Researcher: The target is dynein light chain roadblock-type 2 from Caligus: MMLVEEMEEKFNRIVSHTRNEDVLGGLIIDEEGSVIKSSLDNKLTETYADFLAELVGSARKLFKNIEDDVTFLRYSTKKFNVMIALDKNFLFIVLTSSYIVASN

The starting nanobody, numbered sequentially along its chain, is: QVQLVESGGGLVQPGGSLRLSCVDSRSLVRSRRSNWYRQAPGKERELVAALYRYRSTKYADSVKGRFTISRDNAKNTVYLQMRDLKPEDTAVYYCNLRRGFSGEETPWGQGTQVTVSS

Co-folded model of the target and the binder:
Amino acid sequence: MMLVEEMEEKFNRIVSHTRNEDVLGGLIIDEEGSVIKSSLDNKLTETYADFLAELVGSARKLFKNIEDDVTFLRYSTKKFNVMIALDKNFLFIVLTSSYIVASN
Amino acid sequence: QVQLVESGGGLVQPGGSLRLSCVDSRSLVRSRRSNWYRQAPGKERELVAALYRYRSTKYADSVKGRFTISRDNAKNTVYLQMRDLKPEDTAVYYCNLRRGFSGEETPWGQGTQVTVSS
């Protein structure tokens, strides 16, 4: 319960960086790579958990060699923006649409 | 501290099969990404196969269709089933585990020698 509320706060902080992009979903994984919470379907959740954990771990390994660490990553593809925040023992992931819906 | 023990190597004829084992007494294989690497003399260590926490797999192109990575959680063991072995598969084979998104990997063990000769 208390951890869930802290996770919601961190998730909301990431969403504040989306600049009006449509939020498509979110994913939280722990230090071992276990899925804690996901708004994505099961297949997509498992695929992203596996691949994003590897991606982040590889990036962190590079910076550990210079006594630094990764705190935030943003990737853009043709369809998605992926924002990833590292906070203590958790990886907070937000997906948004790369397409800006024409709205006013 | 954390060290995995590789076994199951040996001398085999081309076309033969071997099953390598990687045992982890701390029961981490069920929760972490498992990797098999190999290193031939004078070459760099290369990734052969990976089994991700949620069962995605990755194989080097040179072994696709011939090698299969798997795990047995009850035995704390990761396997590499090698079929249709070729002389170029000759190498010392190593396993390790990668922890989630931390970048942490288990240290290298002694490895297990696979020799494919006619």

All structures and binding outcomes here come from computation rather than experiment.

Binder F101, in CDR3, nestles among target I29, D30, E31, A53, V56, F90 and L91, and its backbone hydrogen-bonds to R60. F101Y: keep or toss, on predicted binding?

Modeller: Toss; predicted binding worsens sharply, and the mutant cannot be placed reliably on the target. Tyrosine adds only a hydroxyl, so I infer that this partly hydrophobic pocket lacks room or a partner for it.

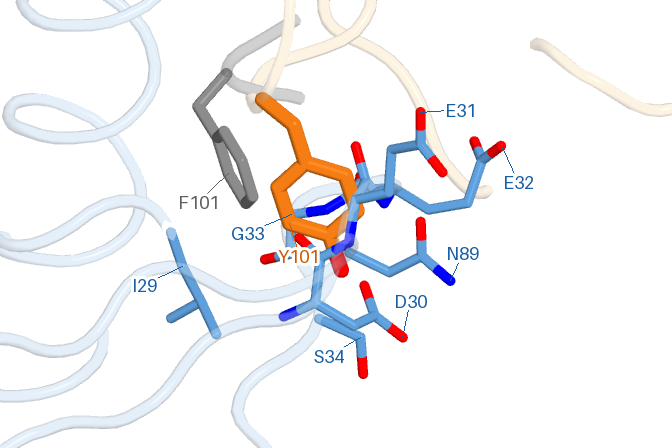
F101Y overlaid on the earlier pose near target I29, D30 and E31, with the old side chain gray, the new one orange and target residues blue. In every panel, a dashed line is a polar contact in that particular model; the discussion ignores those that don't recur across predictions.

Researcher: Binder Y54, in CDR2, lies against target V35, E46, A49 and D50, hydrogen-bonding to V35's backbone and, through its own backbone, to D50. Describe the change in predicted affinity from Y54H.

Modeller: Predicted affinity falls, and the binding arrangement becomes uncertain. Histidine is shorter and probably cannot both cover that surface and reach V35.

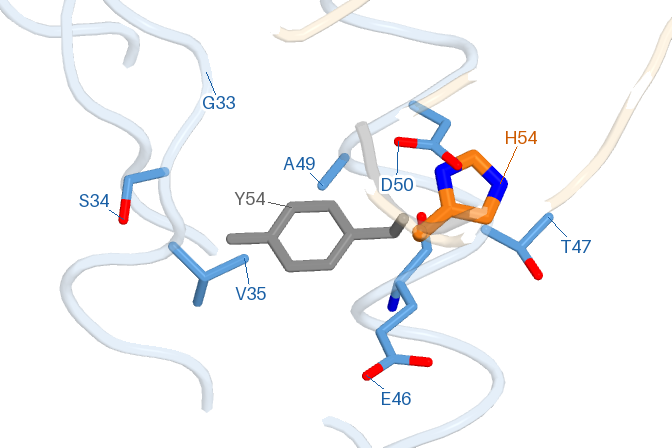
Y54H overlaid on the earlier pose near target V35, E46, A49 and D50.

Researcher: Binder S56, in CDR2, touches target D50 and F51, hydrogen-bonding to D50 through both side chain and backbone. If we introduce S56L, should we expect improvement?

Modeller: Yes, improvement is expected, and this mutant becomes the incumbent. Leucine gives up the side-chain hydrogen bond but retains the backbone one and touches both residues, probably offering F51 a better nonpolar partner. Binder R55 also gains contact with target K43 and E46, while binder R98 no longer sits near the like-charged target K61.

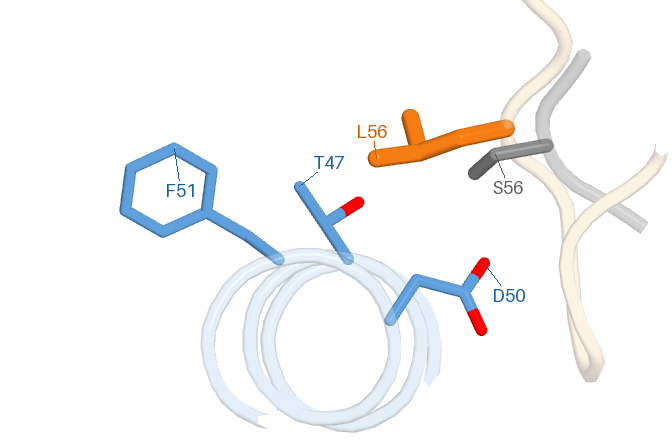
S56L beside target T47, D50 and F51.

Researcher: In this incumbent, binder F101 occupies the same pocket, its backbone now bonded to that of target G57. Rate F101N as positive, negative or null for predicted affinity.

Modeller: Strongly negative, most likely, with no dependable model of the complex. Small, polar asparagine would presumably leave the space beside target V56, F90 and L91 poorly filled.

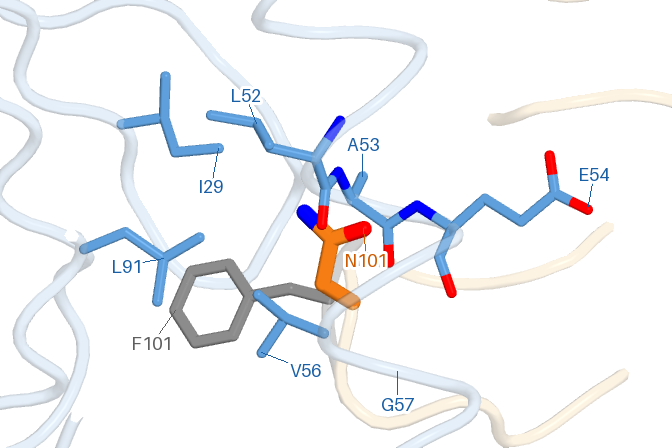
F101N overlaid on the earlier pose near target I29, A53, V56 and L91.

Researcher: With L56 present and binder F101 still against those residues, is F101Y an upgrade?

Modeller: No, a large predicted downgrade, again without a trustworthy placement. The pocket appears to need both the ring's bulk and its nonpolar tip.

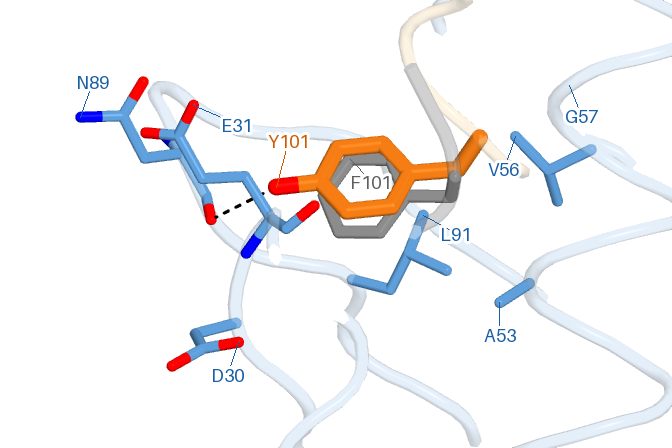
F101Y beside target D30, E31, A53, V56 and L91.

Researcher: Binder R99, in CDR3, rests against target E32 and forms a salt bridge with it. R99F: keep or toss?

Modeller: Toss; modelled binding is much worse, and its geometry is unresolved. Phenylalanine cannot pair with a carboxylate, which probably matters on this acidic loop.

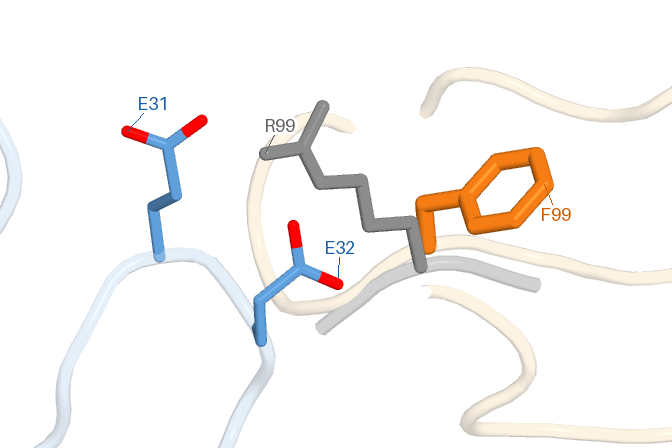
R99F beside target E31 and E32.

Researcher: Binder S31, in CDR1, only grazes target E32. What does S31Q do to predicted affinity?

Modeller: Predicted affinity holds steady, so S31 stays. Glutamine also just brushes that glutamate, and its extra length seems to add nothing useful.

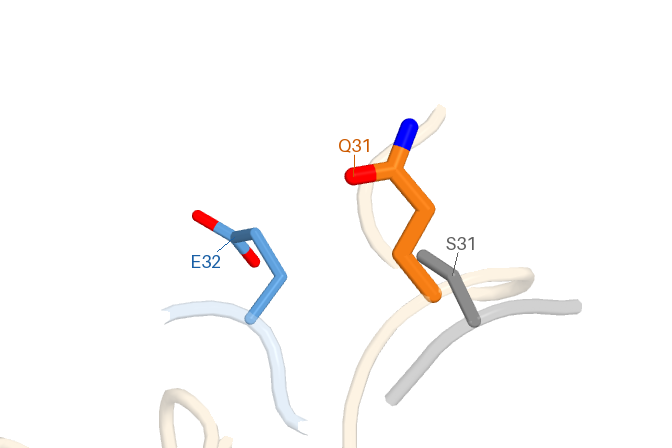
S31Q beside target E32.

Researcher: Binder L56 leans on target D50 and F51, its backbone bonded to D50. Should we expect L56E to improve the binder?

Modeller: No, expect a steep decline, with no convincing bound arrangement. Glutamate would put a negative charge beside D50 and deprive F51 of a nonpolar neighbour. Repulsion would explain why even small, neutral serine is better tolerated.

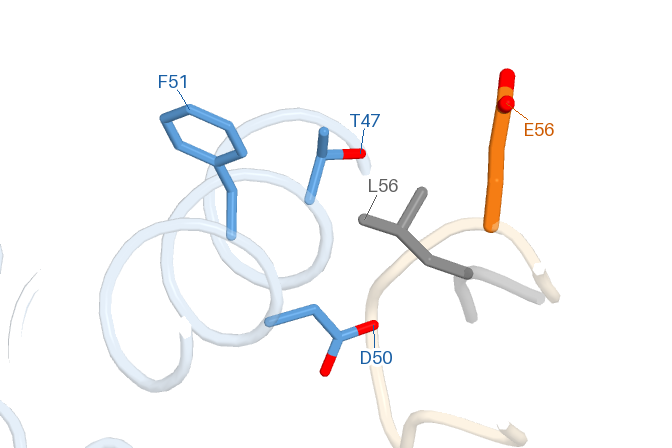
L56E overlaid on the earlier pose near target T47, D50 and F51.

Researcher: Back at binder S31, with its faint touch on target E32, how do you rate S31V?

Modeller: Strongly negative for affinity, most likely, and the nanobody's placement becomes unreliable. The contacts don't explain this. Since glutamine is tolerated, valine's branching next to the backbone might disturb the loop, but that is conjecture.

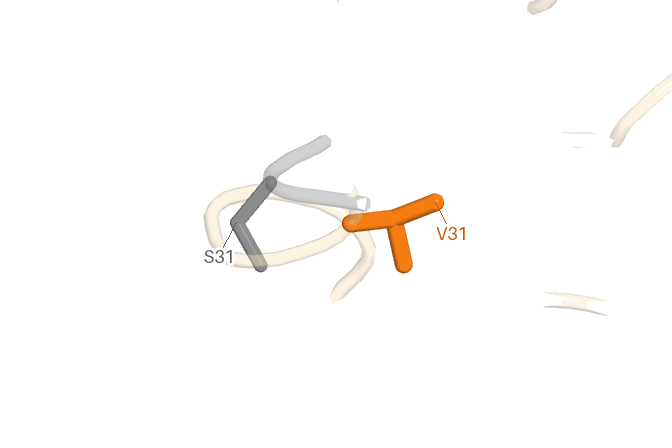
S31V overlaid on the earlier pose, with no target residue close enough to draw.

Researcher: Binder R55, in CDR2, touches target K43 and E46, forms a salt bridge with E46, and hydrogen-bonds to D50 through its backbone. Is R55N an upgrade?

Modeller: No, more of a predicted sidegrade, so R55 remains. Asparagine retains only a glancing contact with D50, and binder R53 loses its hydrogen bond to the backbone of target E32. Those interactions apparently contribute little on balance.

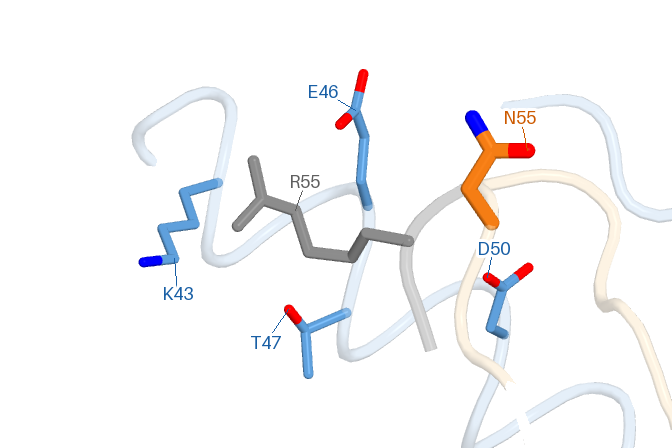
R55N beside target K43, E46 and D50.

Researcher: Returning to binder R99 and its salt bridge with target E32, do we keep or toss R99Y?

Modeller: Toss; predicted binding drops heavily, and no credible complex emerges. Tyrosine can donate a hydrogen bond yet fares badly like phenylalanine, suggesting that arginine's charge or flexible reach is what counts.

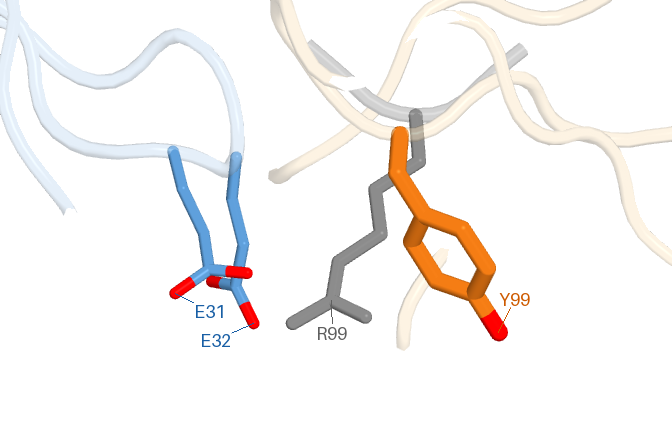
R99Y beside target E31 and E32.

Researcher: Binder R32, in CDR1, also forms a salt bridge with target E32. Describe the predicted affinity change from R32E.

Modeller: Predicted affinity falls a long way. The new glutamate scarcely meets target E32, and binder R99 stops resting against that residue too. An acid facing an acidic loop probably repels it, a greater penalty than merely losing the bridge.

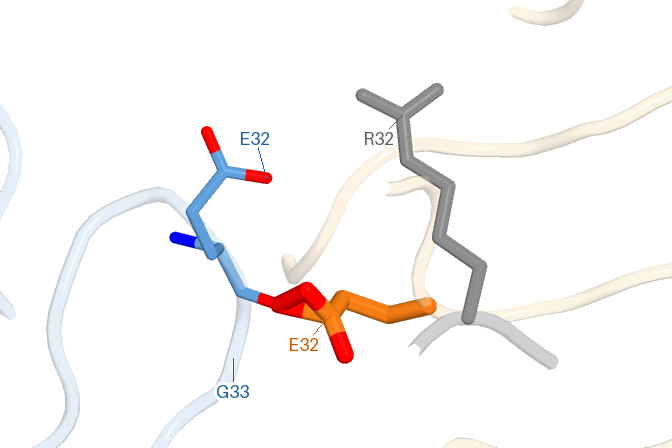
Binder R32E beside target E32 and G33.

Researcher: Binder Y52, in CDR2, lies against target D50 and E54 and hydrogen-bonds to E54. If we introduce Y52G, should we expect improvement?

Modeller: Yes, improvement is expected, making S56L/Y52G the incumbent. Glycine hardly reaches D50, but binder R33 now settles against target E54, and binder Y54 against target S34. Binder R55 loses its contacts with target K43 and E46, salt bridge included. Removing the ring may let neighbouring side chains fit better, although the contacts alone don't establish that.

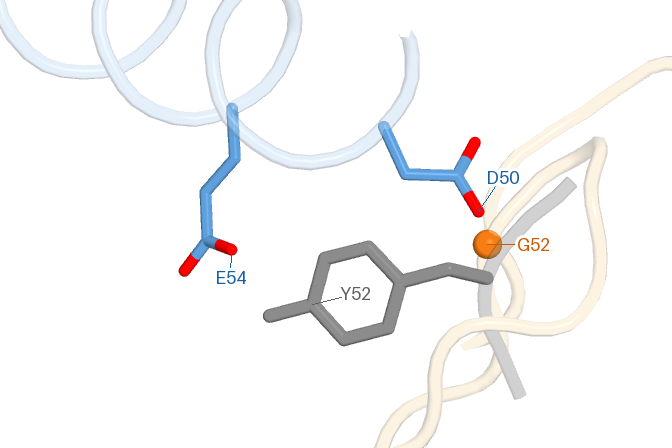
Y52G beside target D50 and E54.

Researcher: Binder R53, in CDR2, runs along target G33 and S34 and hydrogen-bonds to the backbone of target E32, while its own backbone bonds to D50. Rate R53P for predicted affinity.

Modeller: Strongly negative, most likely. Proline touches only D50, both hydrogen bonds disappear, and binder Y54 loses contact with target S34. Proline lacks both arginine's reach and a backbone NH, and either could account for the decline.

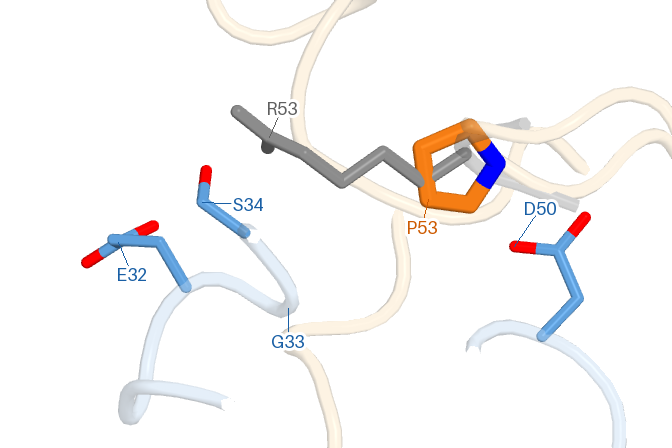
R53P beside target E32, G33, S34 and D50.

Researcher: Binder G103, in CDR3, makes only light contact with target G57, R60 and K61. Is G103P an upgrade?

Modeller: Yes, a predicted upgrade, and S56L/Y52G/G103P is now the incumbent. Proline sits against target R60, K61 and K64. Its ring probably meets the hydrocarbon stretches of those long side chains, and it may also stiffen the loop that carries binder F101.

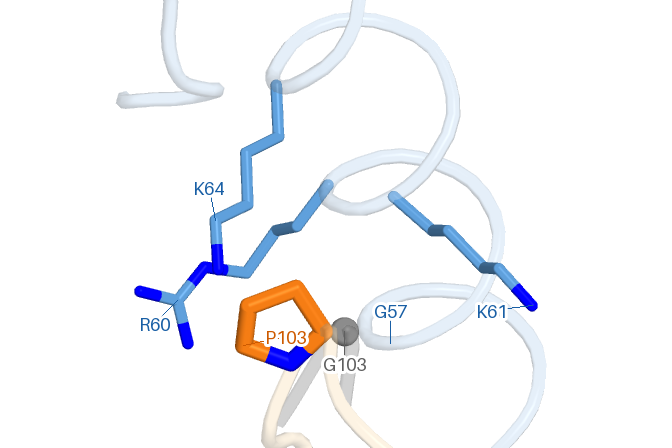
G103P beside target G57, R60, K61 and K64.

Researcher: In this incumbent, binder R32 merely skims target E32. R32Y: keep or toss?

Modeller: Either; predicted binding is essentially unaffected, and R32 stays. Tyrosine makes similarly slight contact. Taken with R32E, this suggests that avoiding a negative charge here matters more than supplying a positive one, though the two mutants have different backgrounds.

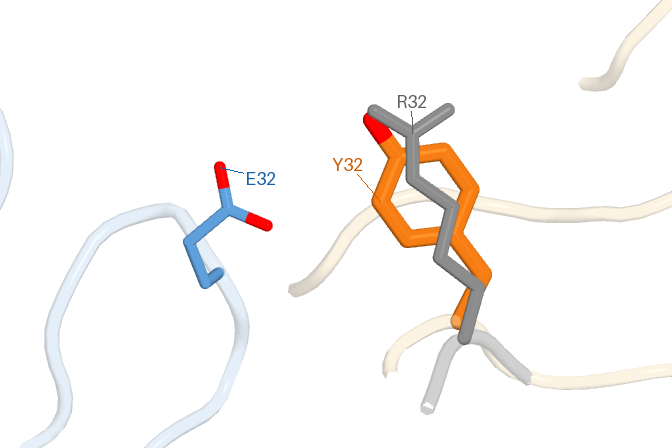
Binder R32Y beside target E32.

Researcher: Binder R30, in CDR1, has no persistent contact with the target. How does predicted affinity respond to R30S?

Modeller: Predicted affinity holds steady, and the incumbent stands. Serine makes no lasting contact either, so this position probably contributes little. Binder R98 gains contact with target E54, and binder E104 with target K64, without evident benefit.

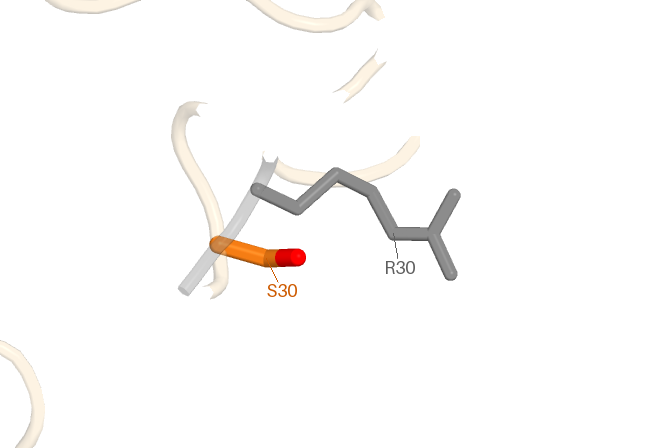
R30S, with no target residue close enough to draw.

Researcher: Which design comes out best overall?

Modeller: S56L/Y52G/G103P, which is predicted to bind far better than the starting nanobody and has a confidently modelled interface. Its sequence is: QVQLVESGGGLVQPGGSLRLSCVDSRSLVRSRRSNWYRQAPGKERELVAALGRYRLTKYADSVKGRFTISRDNAKNTVYLQMRDLKPEDTAVYYCNLRRGFSPEETPWGQGTQVTVSS

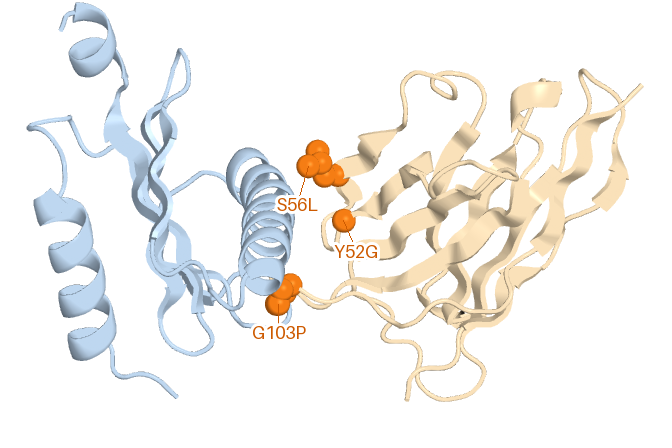
The final complex, with the target pale blue, the binder pale orange and side chains that differ from the start shown as orange spheres.

Researcher: What does this target want from a binder?

Modeller: The predictions favor phenylalanine at binder position 101, filling the pocket formed by target A53, V56, F90 and L91. They favor arginine at binder 99 for the target's acidic E31 and E32, and at binder 53 to reach along that same loop.

Target D50 receives backbone hydrogen bonds from binder residues 53 through 56. Within that stretch, tyrosine is favored at 54, reaching target V35, and leucine at 56, against target F51. Nearby, glycine is preferred to tyrosine at binder 52, while proline at binder 103 suits target R60, K61 and K64.

Binder R33 and R98 form salt bridges with target E54, and binder E104 with target K64, though no mutant tests their worth. Binder 30 and 55 each tolerate a smaller polar residue.

The predictions argue against acids at binder 32 or 56, aromatics at 99, tyrosine or asparagine at 101, histidine at 54, proline at 53 and, for unclear reasons, valine at 31.